Client: The target is periplasmic monoheme cytochrome c553 from Campylobacterales.

Target sequence: MTTTKKILVSIAILGSITLFANSGESLYKACASCHGANGEKAALGKSEVIKGWDSKKVQNALHGYKDGTYGKVMKGVMKGQVARLSDEDIKALGDYIATFK

Starting minibinder: SVPEEFLKLVGRMMEDFLRASARPDFTAREARRLYRKYRRELLREKRKNRHNPEALNAFRQAMVLLRQAFREALRIAAQ

Structure prediction before any mutation:
Amino acid sequence: MTTTKKILVSIAILGSITLFANSGESLYKACASCHGANGEKAALGKSEVIKGWDSKKVQNALHGYKDGTYGKVMKGVMKGQVARLSDEDIKALGDYIATFK
Amino acid sequence: SVPEEFLKLVGRMMEDFLRASARPDFTAREARRLYRKYRRELLREKRKNRHNPEALNAFRQAMVLLRQAFREALRIAAQ
Repeated sequence: MTTTKKILVSIAILGSITLFANSGESLYKACASCHGANGEKAALGKSEVIKGWDSKKVQNALHGYKDGTYGKVMKGVMKGQVARLSDEDIKALGDYIATFK
Repeated sequence: SVPEEFLKLVGRMMEDFLRASARPDFTAREARRLYRKYRRELLREKRKNRHNPEALNAFRQAMVLLRQAFREALRIAAQ
């Protein structure tokens, strides 16, 4: 009786577990003020324009900003923006930015 | 063009929020102190550059960054 109830409760809990990940579009909302809605703007008047970058190029740049190994005058700004992004977030951003026309 | 000193200020701002919020004893009071500090410094730079349209646009973007950093810092402090 007791063991059967524990098993049924555990199955129900496992069946209800959902994982939520941030979408590249949702993550990009914080970037659009500086980079533009389609990556068309030079952030703070000084960044590279990211429109036209493929996902790999974006991901490499974001990892480099996060590590502190990429960037010049924009290094501190971008490091602060990307420091808390997971590898999953960076891939999602890269894939989303790569769709800019 | 946008003065390099302004960009360095924005970079320091972002790094200070990141560094402070990484400490386990970080508080909302400290987040508000950083916000007030950098808001004051950014406004000073805006005044120095009030006749430079590119710098005024960069100031607007920097204020968005400040508000975003502050919001994230408050979220971390509440954890």

Consultant: All structures and effects on binding here are computed predictions, not measurements.

Client: The first trial edits the binder with L7I, K8E, R12E and I76L. What happens?

Consultant: The modelled interaction gets much stronger, and this becomes the reference, the design that further edits build on. Ile7 keeps leucine's contacts with target Leu44, Lys46 and Val73, while Leu76 eases away from target Arg84. Neither new glutamate makes a steady contact. Binder Val2 gains a backbone hydrogen bond to target Lys46, and binder Val10 reaches target Leu44. The first helix may sit better, but no single edit can take the credit.

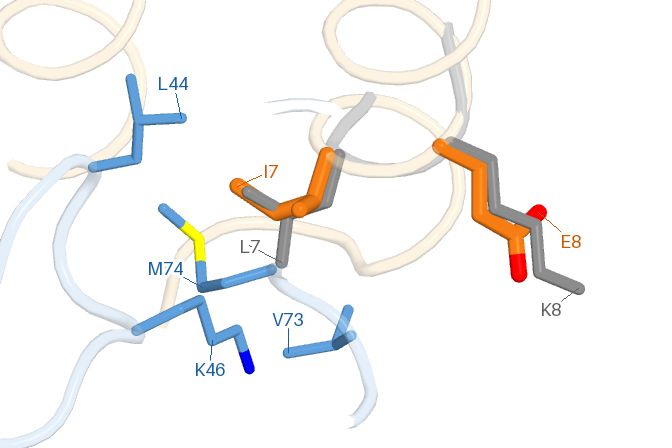
L7I and K8E near target Leu44, Lys46 and Val73, with old side chains gray, new ones orange and target residues blue. Each close-up shows one of several predicted models, with close polar atoms joined by dashes; the text counts only contacts that most of the models share.

Client: What about S21A with L65F?

Consultant: The modelled interaction is much weaker, with no reliable placement of the binder. In the reference, Ser21 hydrogen-bonds to target Arg84, and Leu65 rests against target Cys34 and Gln81. Alanine lacks the hydroxyl and phenylalanine may be too bulky; either could be responsible.

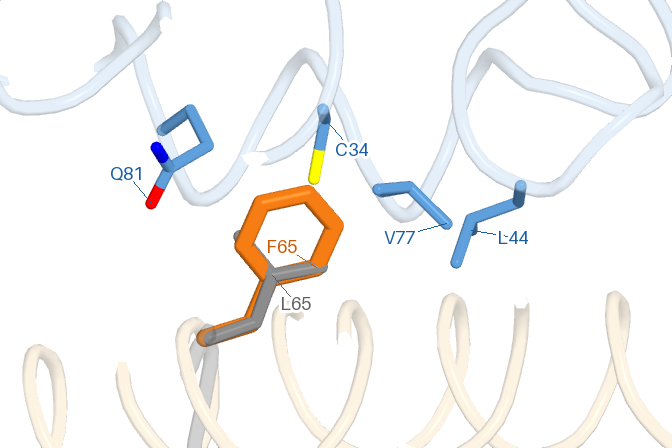
L65F laid onto the reference pose, near target Cys34 and Gln81.

Client: And A58R with L76M, both in the third helix?

Consultant: They weaken the modelled interaction. Arg58 lies against target Leu44 as alanine does, and Met76 still only grazes target Arg84. Binder Val2 loses its backbone hydrogen bond, but the contacts at the edited sites don't explain the decline.

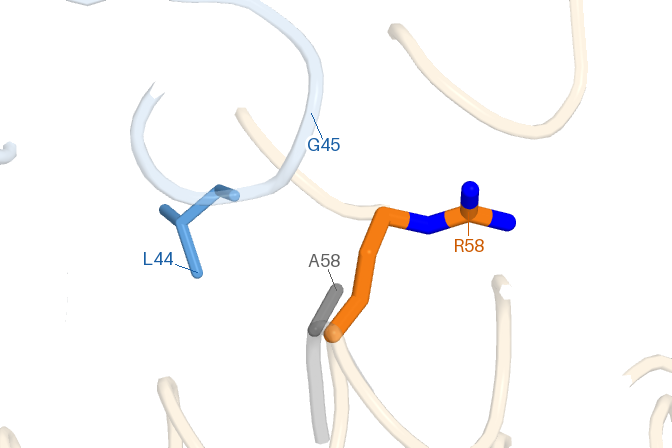
A58R beside target Leu44 and Gly45.

Client: How do V10F and E15Y fare?

Consultant: The predicted interaction gets far weaker, and the binding arrangement is uncertain. Val10 normally meets target Leu44 and Val77, and Glu15 lies against target Gly76. Two aromatic rings may not fit where the first helix comes so close.

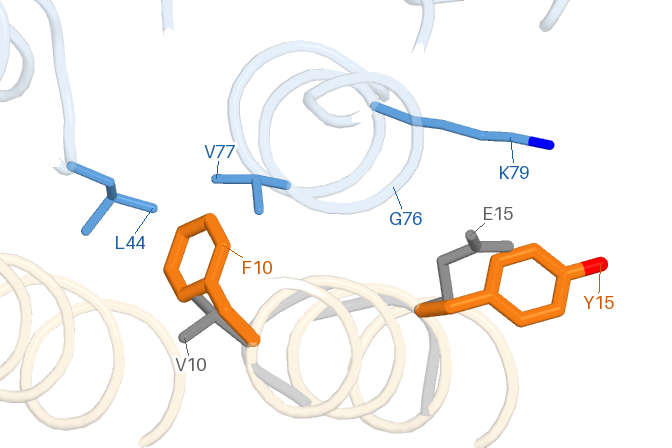
V10F and E15Y laid onto the reference pose, near target Leu44, Gly76 and Val77.

Client: What follows from E15L, L18Q, Q61L and L76D?

Consultant: A much weaker modelled interaction. Leu61 still touches target Cys34, but its hydrocarbon side chain cannot reproduce glutamine's hydrogen bond to the target's Leu44 backbone. Leu15 shifts from target Gly76 to Lys79, Gln18 only brushes the surface, and Asp76 has no steady partner. Binder Val10, Met14 and Val64 also lose contacts, suggesting that both contacting helices loosen.

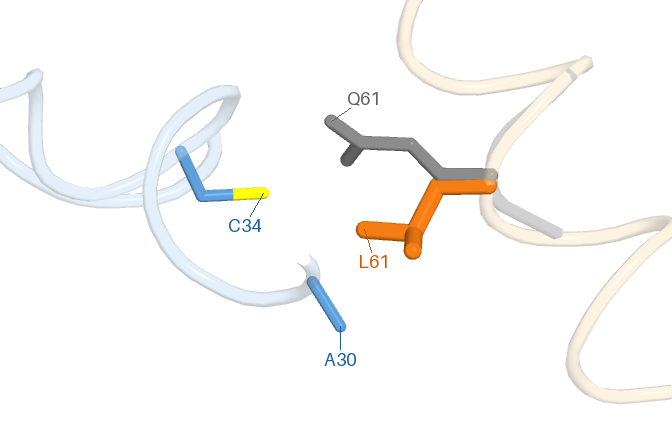
Q61L near target Ala30 and Cys34, with the old binder laid onto the new pose.

Client: What do M14E, E15N and L18A do?

Consultant: The modelled interaction is about unchanged, so the reference stays. Met14's contacts with target Val77, Gly80 and Gln81 give way to a hydrogen bond from Glu14 to that glutamine. Binder positions 15 and 18 let go of target Gly76 and Ala83. The new bond may compensate, or those contacts may contribute little.

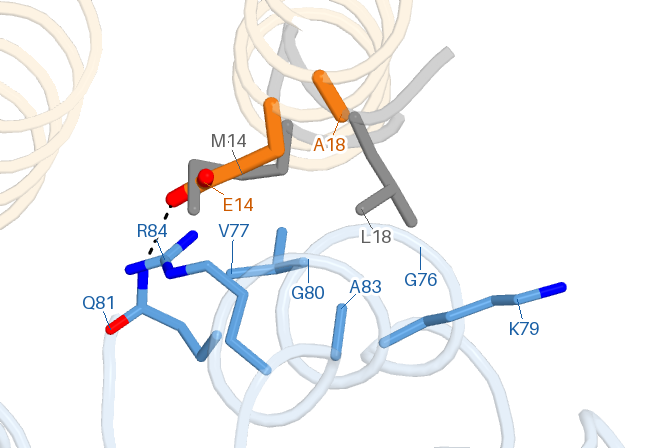
M14E and L18A with target Val77, Gly80, Gln81 and Ala83.

Client: How about E4P, E15K, A62Y and V64S?

Consultant: The modelled interaction weakens sharply, leaving no dependable pose. In the reference, Glu4 and Ala62 skim target Lys46 and Leu44 respectively, Glu15 meets target Gly76, and Val64 meets target Ser33. Proline could disturb the helix and tyrosine could crowd the interface, but the charge reversal and smaller serine are also suspects.

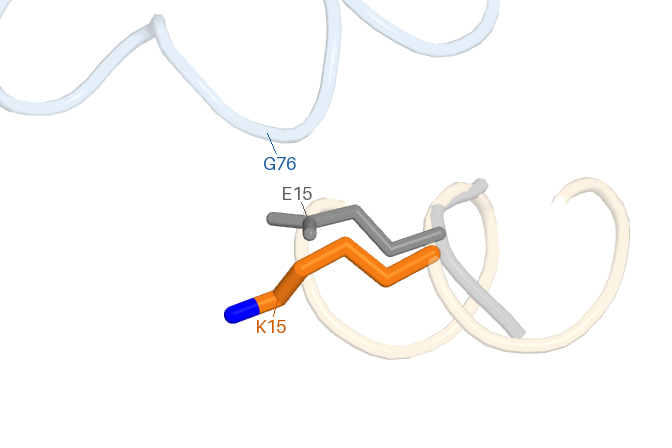
E15K laid onto the reference pose, beside target Gly76.

Client: And I7F, L18E and Q68M?

Consultant: The predicted interaction is much weaker, and the binder has no clear position. Phenylalanine may overfill Ile7's place among target Leu44, Lys46 and Val73. Glu18 puts a charge where leucine meets target Ala83, and methionine cannot replace Gln68's hydrogen bond to the target's Ala30 backbone.

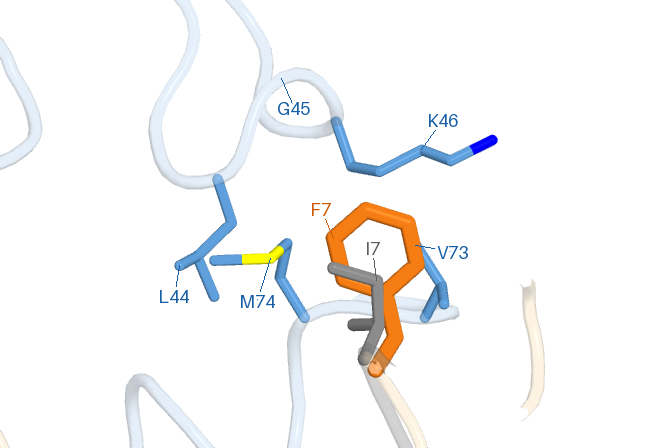
I7F laid onto the reference pose, among target Leu44, Lys46 and Val73.

Client: What comes of E15R, Q61K and L76V?

Consultant: Together they greatly weaken the modelled interaction, and no trustworthy complex emerges. Gln61 fits against target Cys34 and Leu44 and bonds to the latter's backbone, a role lysine may fill poorly. Added positive charge may also suit this lysine-rich site badly. Valine replaces a leucine with only a marginal contact.

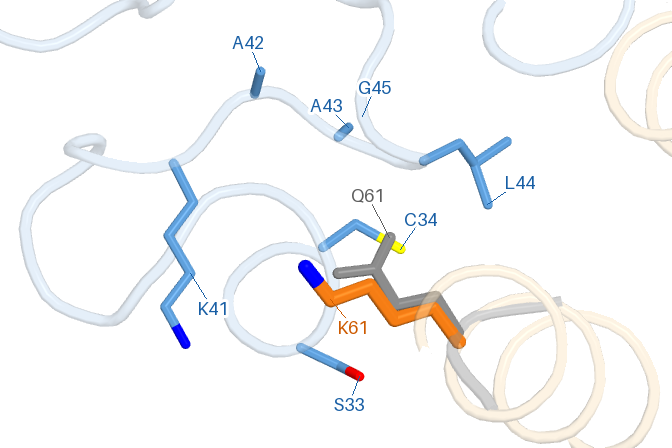
Q61K laid onto the reference pose, near target Cys34, Lys41 and Leu44.

Client: What about A28E with N57D?

Consultant: The modelled interaction gets stronger, and both edits enter the reference. Neither original residue has a steady target contact, nor does Glu28 in the second helix. Asp57, in the third, just reaches target Lys41. Charge attraction is a plausible reason, although the two edits aren't tested separately.

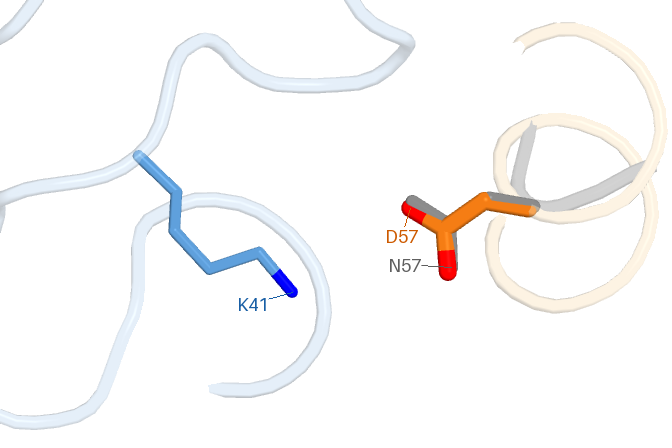
N57D beside target Lys41.

Client: How does V2D with Q61L compare?

Consultant: Its modelled interaction is far weaker, without a settled pose. Leucine again removes the amide that bonds to the target's Leu44 backbone. Val2 bonds to target Lys46 through the backbone, which aspartate could do in principle, but the edit may alter the binder's opening loop.

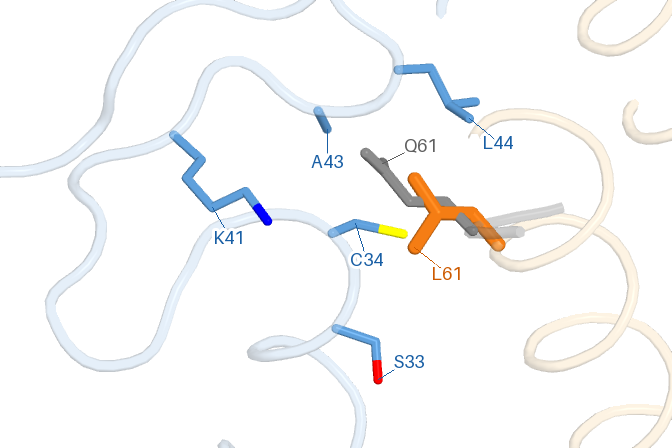
Q61L with target Ser33, Cys34 and Leu44.

Client: And Q61F with V64L?

Consultant: The predicted interaction weakens greatly, and the new contacts can't be trusted. Phenylalanine gives up Gln61's hydrogen bond, while leucine enlarges the side chain facing target Ser33. Extra bulk on neighbouring turns may hold the third helix away.

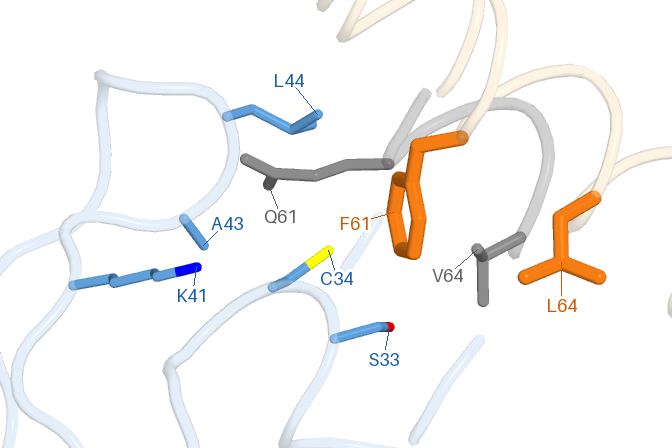
Q61F and V64L near target Ser33, Cys34 and Leu44.

Client: What happens with L18Y and E72D?

Consultant: The modelled interaction gets weaker. Tyr18 keeps the contact with target Ala83 and adds target Arg84, but Asp72 loses glutamate's salt bridge to that arginine, perhaps because it is shorter. Binder Met14 and Glu15 also lose target Val77 and Gly76 respectively. An added contact between binder Val2 and target Lys46 apparently doesn't compensate.

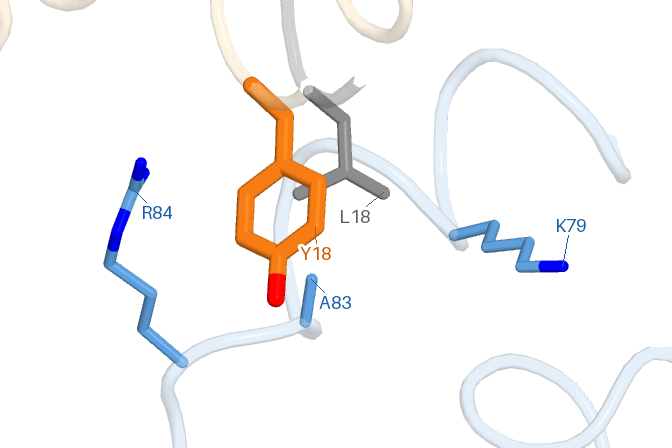
L18Y beside target Lys79, Ala83 and Arg84.

Client: I7L and L76I restore two starting residues. What is the effect?

Consultant: A weaker modelled interaction. Both positions keep their partners, yet binder Val10 loses target Leu44, and binder Val2 trades its backbone hydrogen bond with target Lys46 for simple contact. This mirrors the first trial, suggesting that Ile7, Leu76 or both matter. Position 7 is nearer those shifts, but isn't isolated.

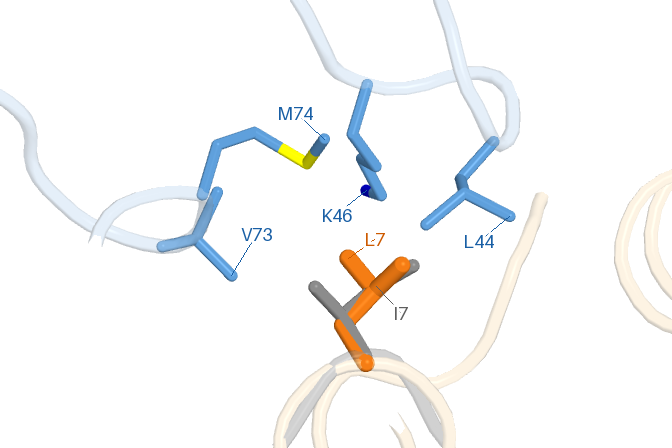
I7L among target Leu44, Lys46 and Val73.

Client: How about V2Q and E4F?

Consultant: They make the modelled interaction much weaker, with no convincing placement. In the reference, Val2 has its backbone bond to target Lys46, and Glu4 leans on target Val73. Larger side chains might unsettle this end of the binder, and losing a negative charge might also cost something.

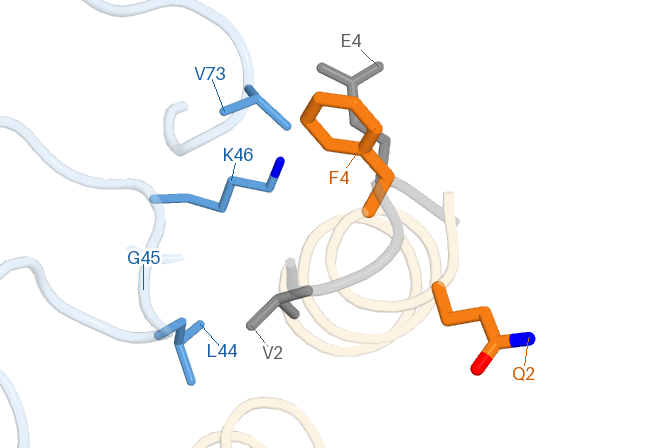
V2Q and E4F laid onto the reference pose, near target Lys46 and Val73.

Client: And L18D, S21D and A58W?

Consultant: The modelled interaction becomes far weaker, and its geometry is unresolved. The aspartates replace Leu18's nonpolar contact with target Ala83 and the serine that bonds to target Arg84. Tryptophan may crowd target Leu44 where little Ala58 fits. Adding acids near a target arginine evidently guarantees nothing.

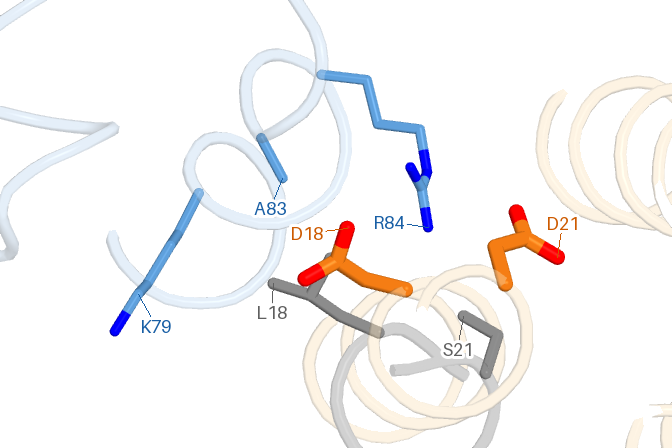
L18D and S21D near target Lys79, Ala83 and Arg84.

Client: What do I7V, A62I and L76V give?

Consultant: A much weaker predicted interaction. The shorter Val7 retains target Lys46 and Val73 but loses target Leu44, as does binder Val10. Ile62 now presses against that leucine, binder Val2 adds contact with target Lys46, and Val76 falls away from target Arg84. Covering target Leu44 from position 62 seems a poor substitute for reaching it from the first helix.

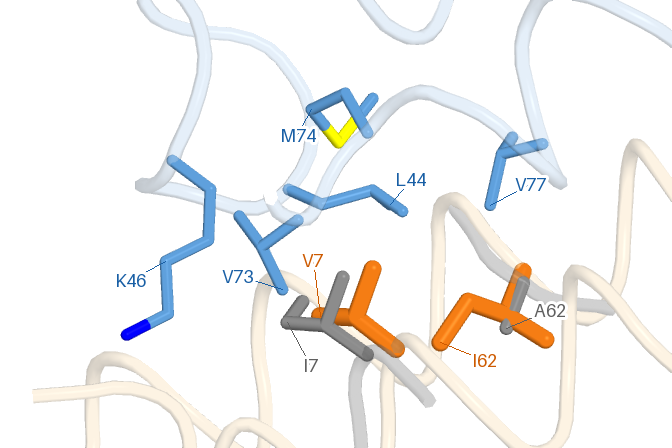
I7V and A62I with target Leu44, Lys46 and Val73.

Client: What about V2T, I7Y, V10L and L18D?

Consultant: The modelled interaction weakens steeply, and no pose is reliable. Ile7 and Val10 both adjoin target Leu44, so enlarging them may overfill that space. Threonine also changes the loop by target Lys46, and aspartate brings charge toward target Ala83, so the cause stays open.

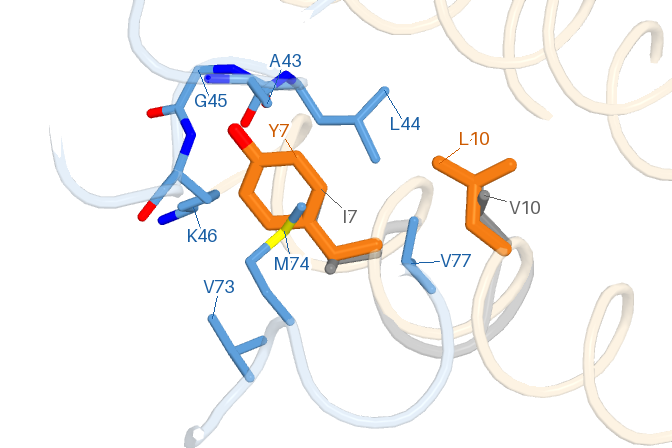
I7Y and V10L laid onto the reference pose, near target Leu44, Val73 and Val77.

Client: And G11T, R47K and E72R?

Consultant: The modelled interaction gets stronger, and these edits are kept. Arg72 exchanges glutamate's salt bridge with target Arg84 for hydrogen bonds to the target's Gly80 backbone and Gln81. Reach may matter here, since the short Asp72 finds no partner. Thr11 lightly touches target Val73 as well as Gly76 and Val77, while position 47 remains without steady contact. Binder Leu18 gains target Lys79, though binder Glu4 and Ile7 lose target Val73 and binder Ser21 loses its hydrogen bond. The gain belongs to the edits jointly.

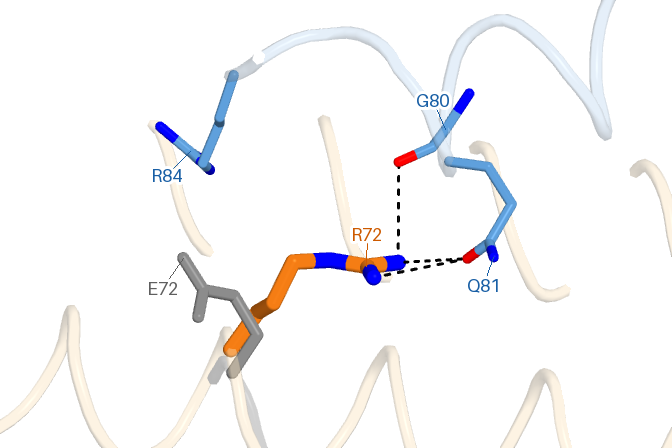
E72R beside target Gly80, Gln81 and Arg84.

Client: Which design is best overall?

Consultant: That one, with a modelled interaction much stronger than the start's. It carries L7I, K8E, G11T, R12E, A28E, R47K, N57D, E72R and I76L.

Final sequence: SVPEEFIELVTEMMEDFLRASARPDFTEREARRLYRKYRRELLREKKKNRHNPEALDAFRQAMVLLRQAFRRALRLAAQ

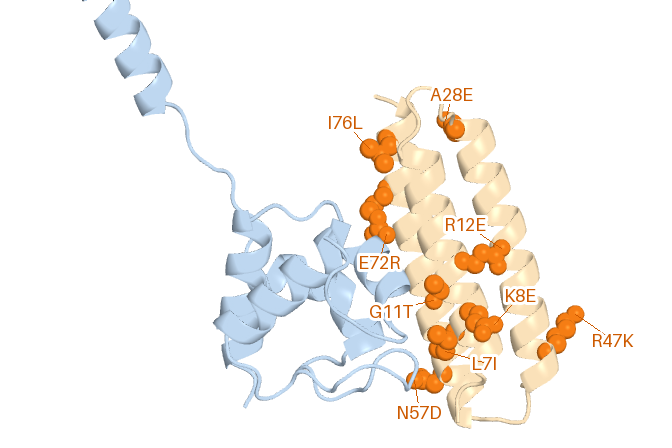
The final complex, with the target pale blue, the binder pale orange and side chains that differ from the start as orange spheres.

Client: What does this target want from a binder?

Consultant: The predictions favor closely sized nonpolar side chains: Ile7, Val10 and Ala58 around target Leu44, and Val64 and Leu65 against target Ser33 and Cys34. They also favor long hydrogen-bond donors on the third helix, with Gln61, Gln68 and Arg72 reaching the target backbone at Leu44, Ala30 and Gly80 respectively. In the final model, binder Asp57 forms a salt bridge with target Lys41, binder Arg60 bonds to target Ser33, and binder Val2 keeps its backbone bond to target Lys46. Binder Leu76 rests on target Arg84.

Binder positions 14, 15 and 18 tolerate one combined change, so they seem less strict. The predictions disfavor replacing Gln61 or Val2, shortening Ile7, putting aromatic rings at binder positions 7, 10, 58, 62 or 65, and placing an acid at 18. Every trial combines edits, so each of these preferences is an inference.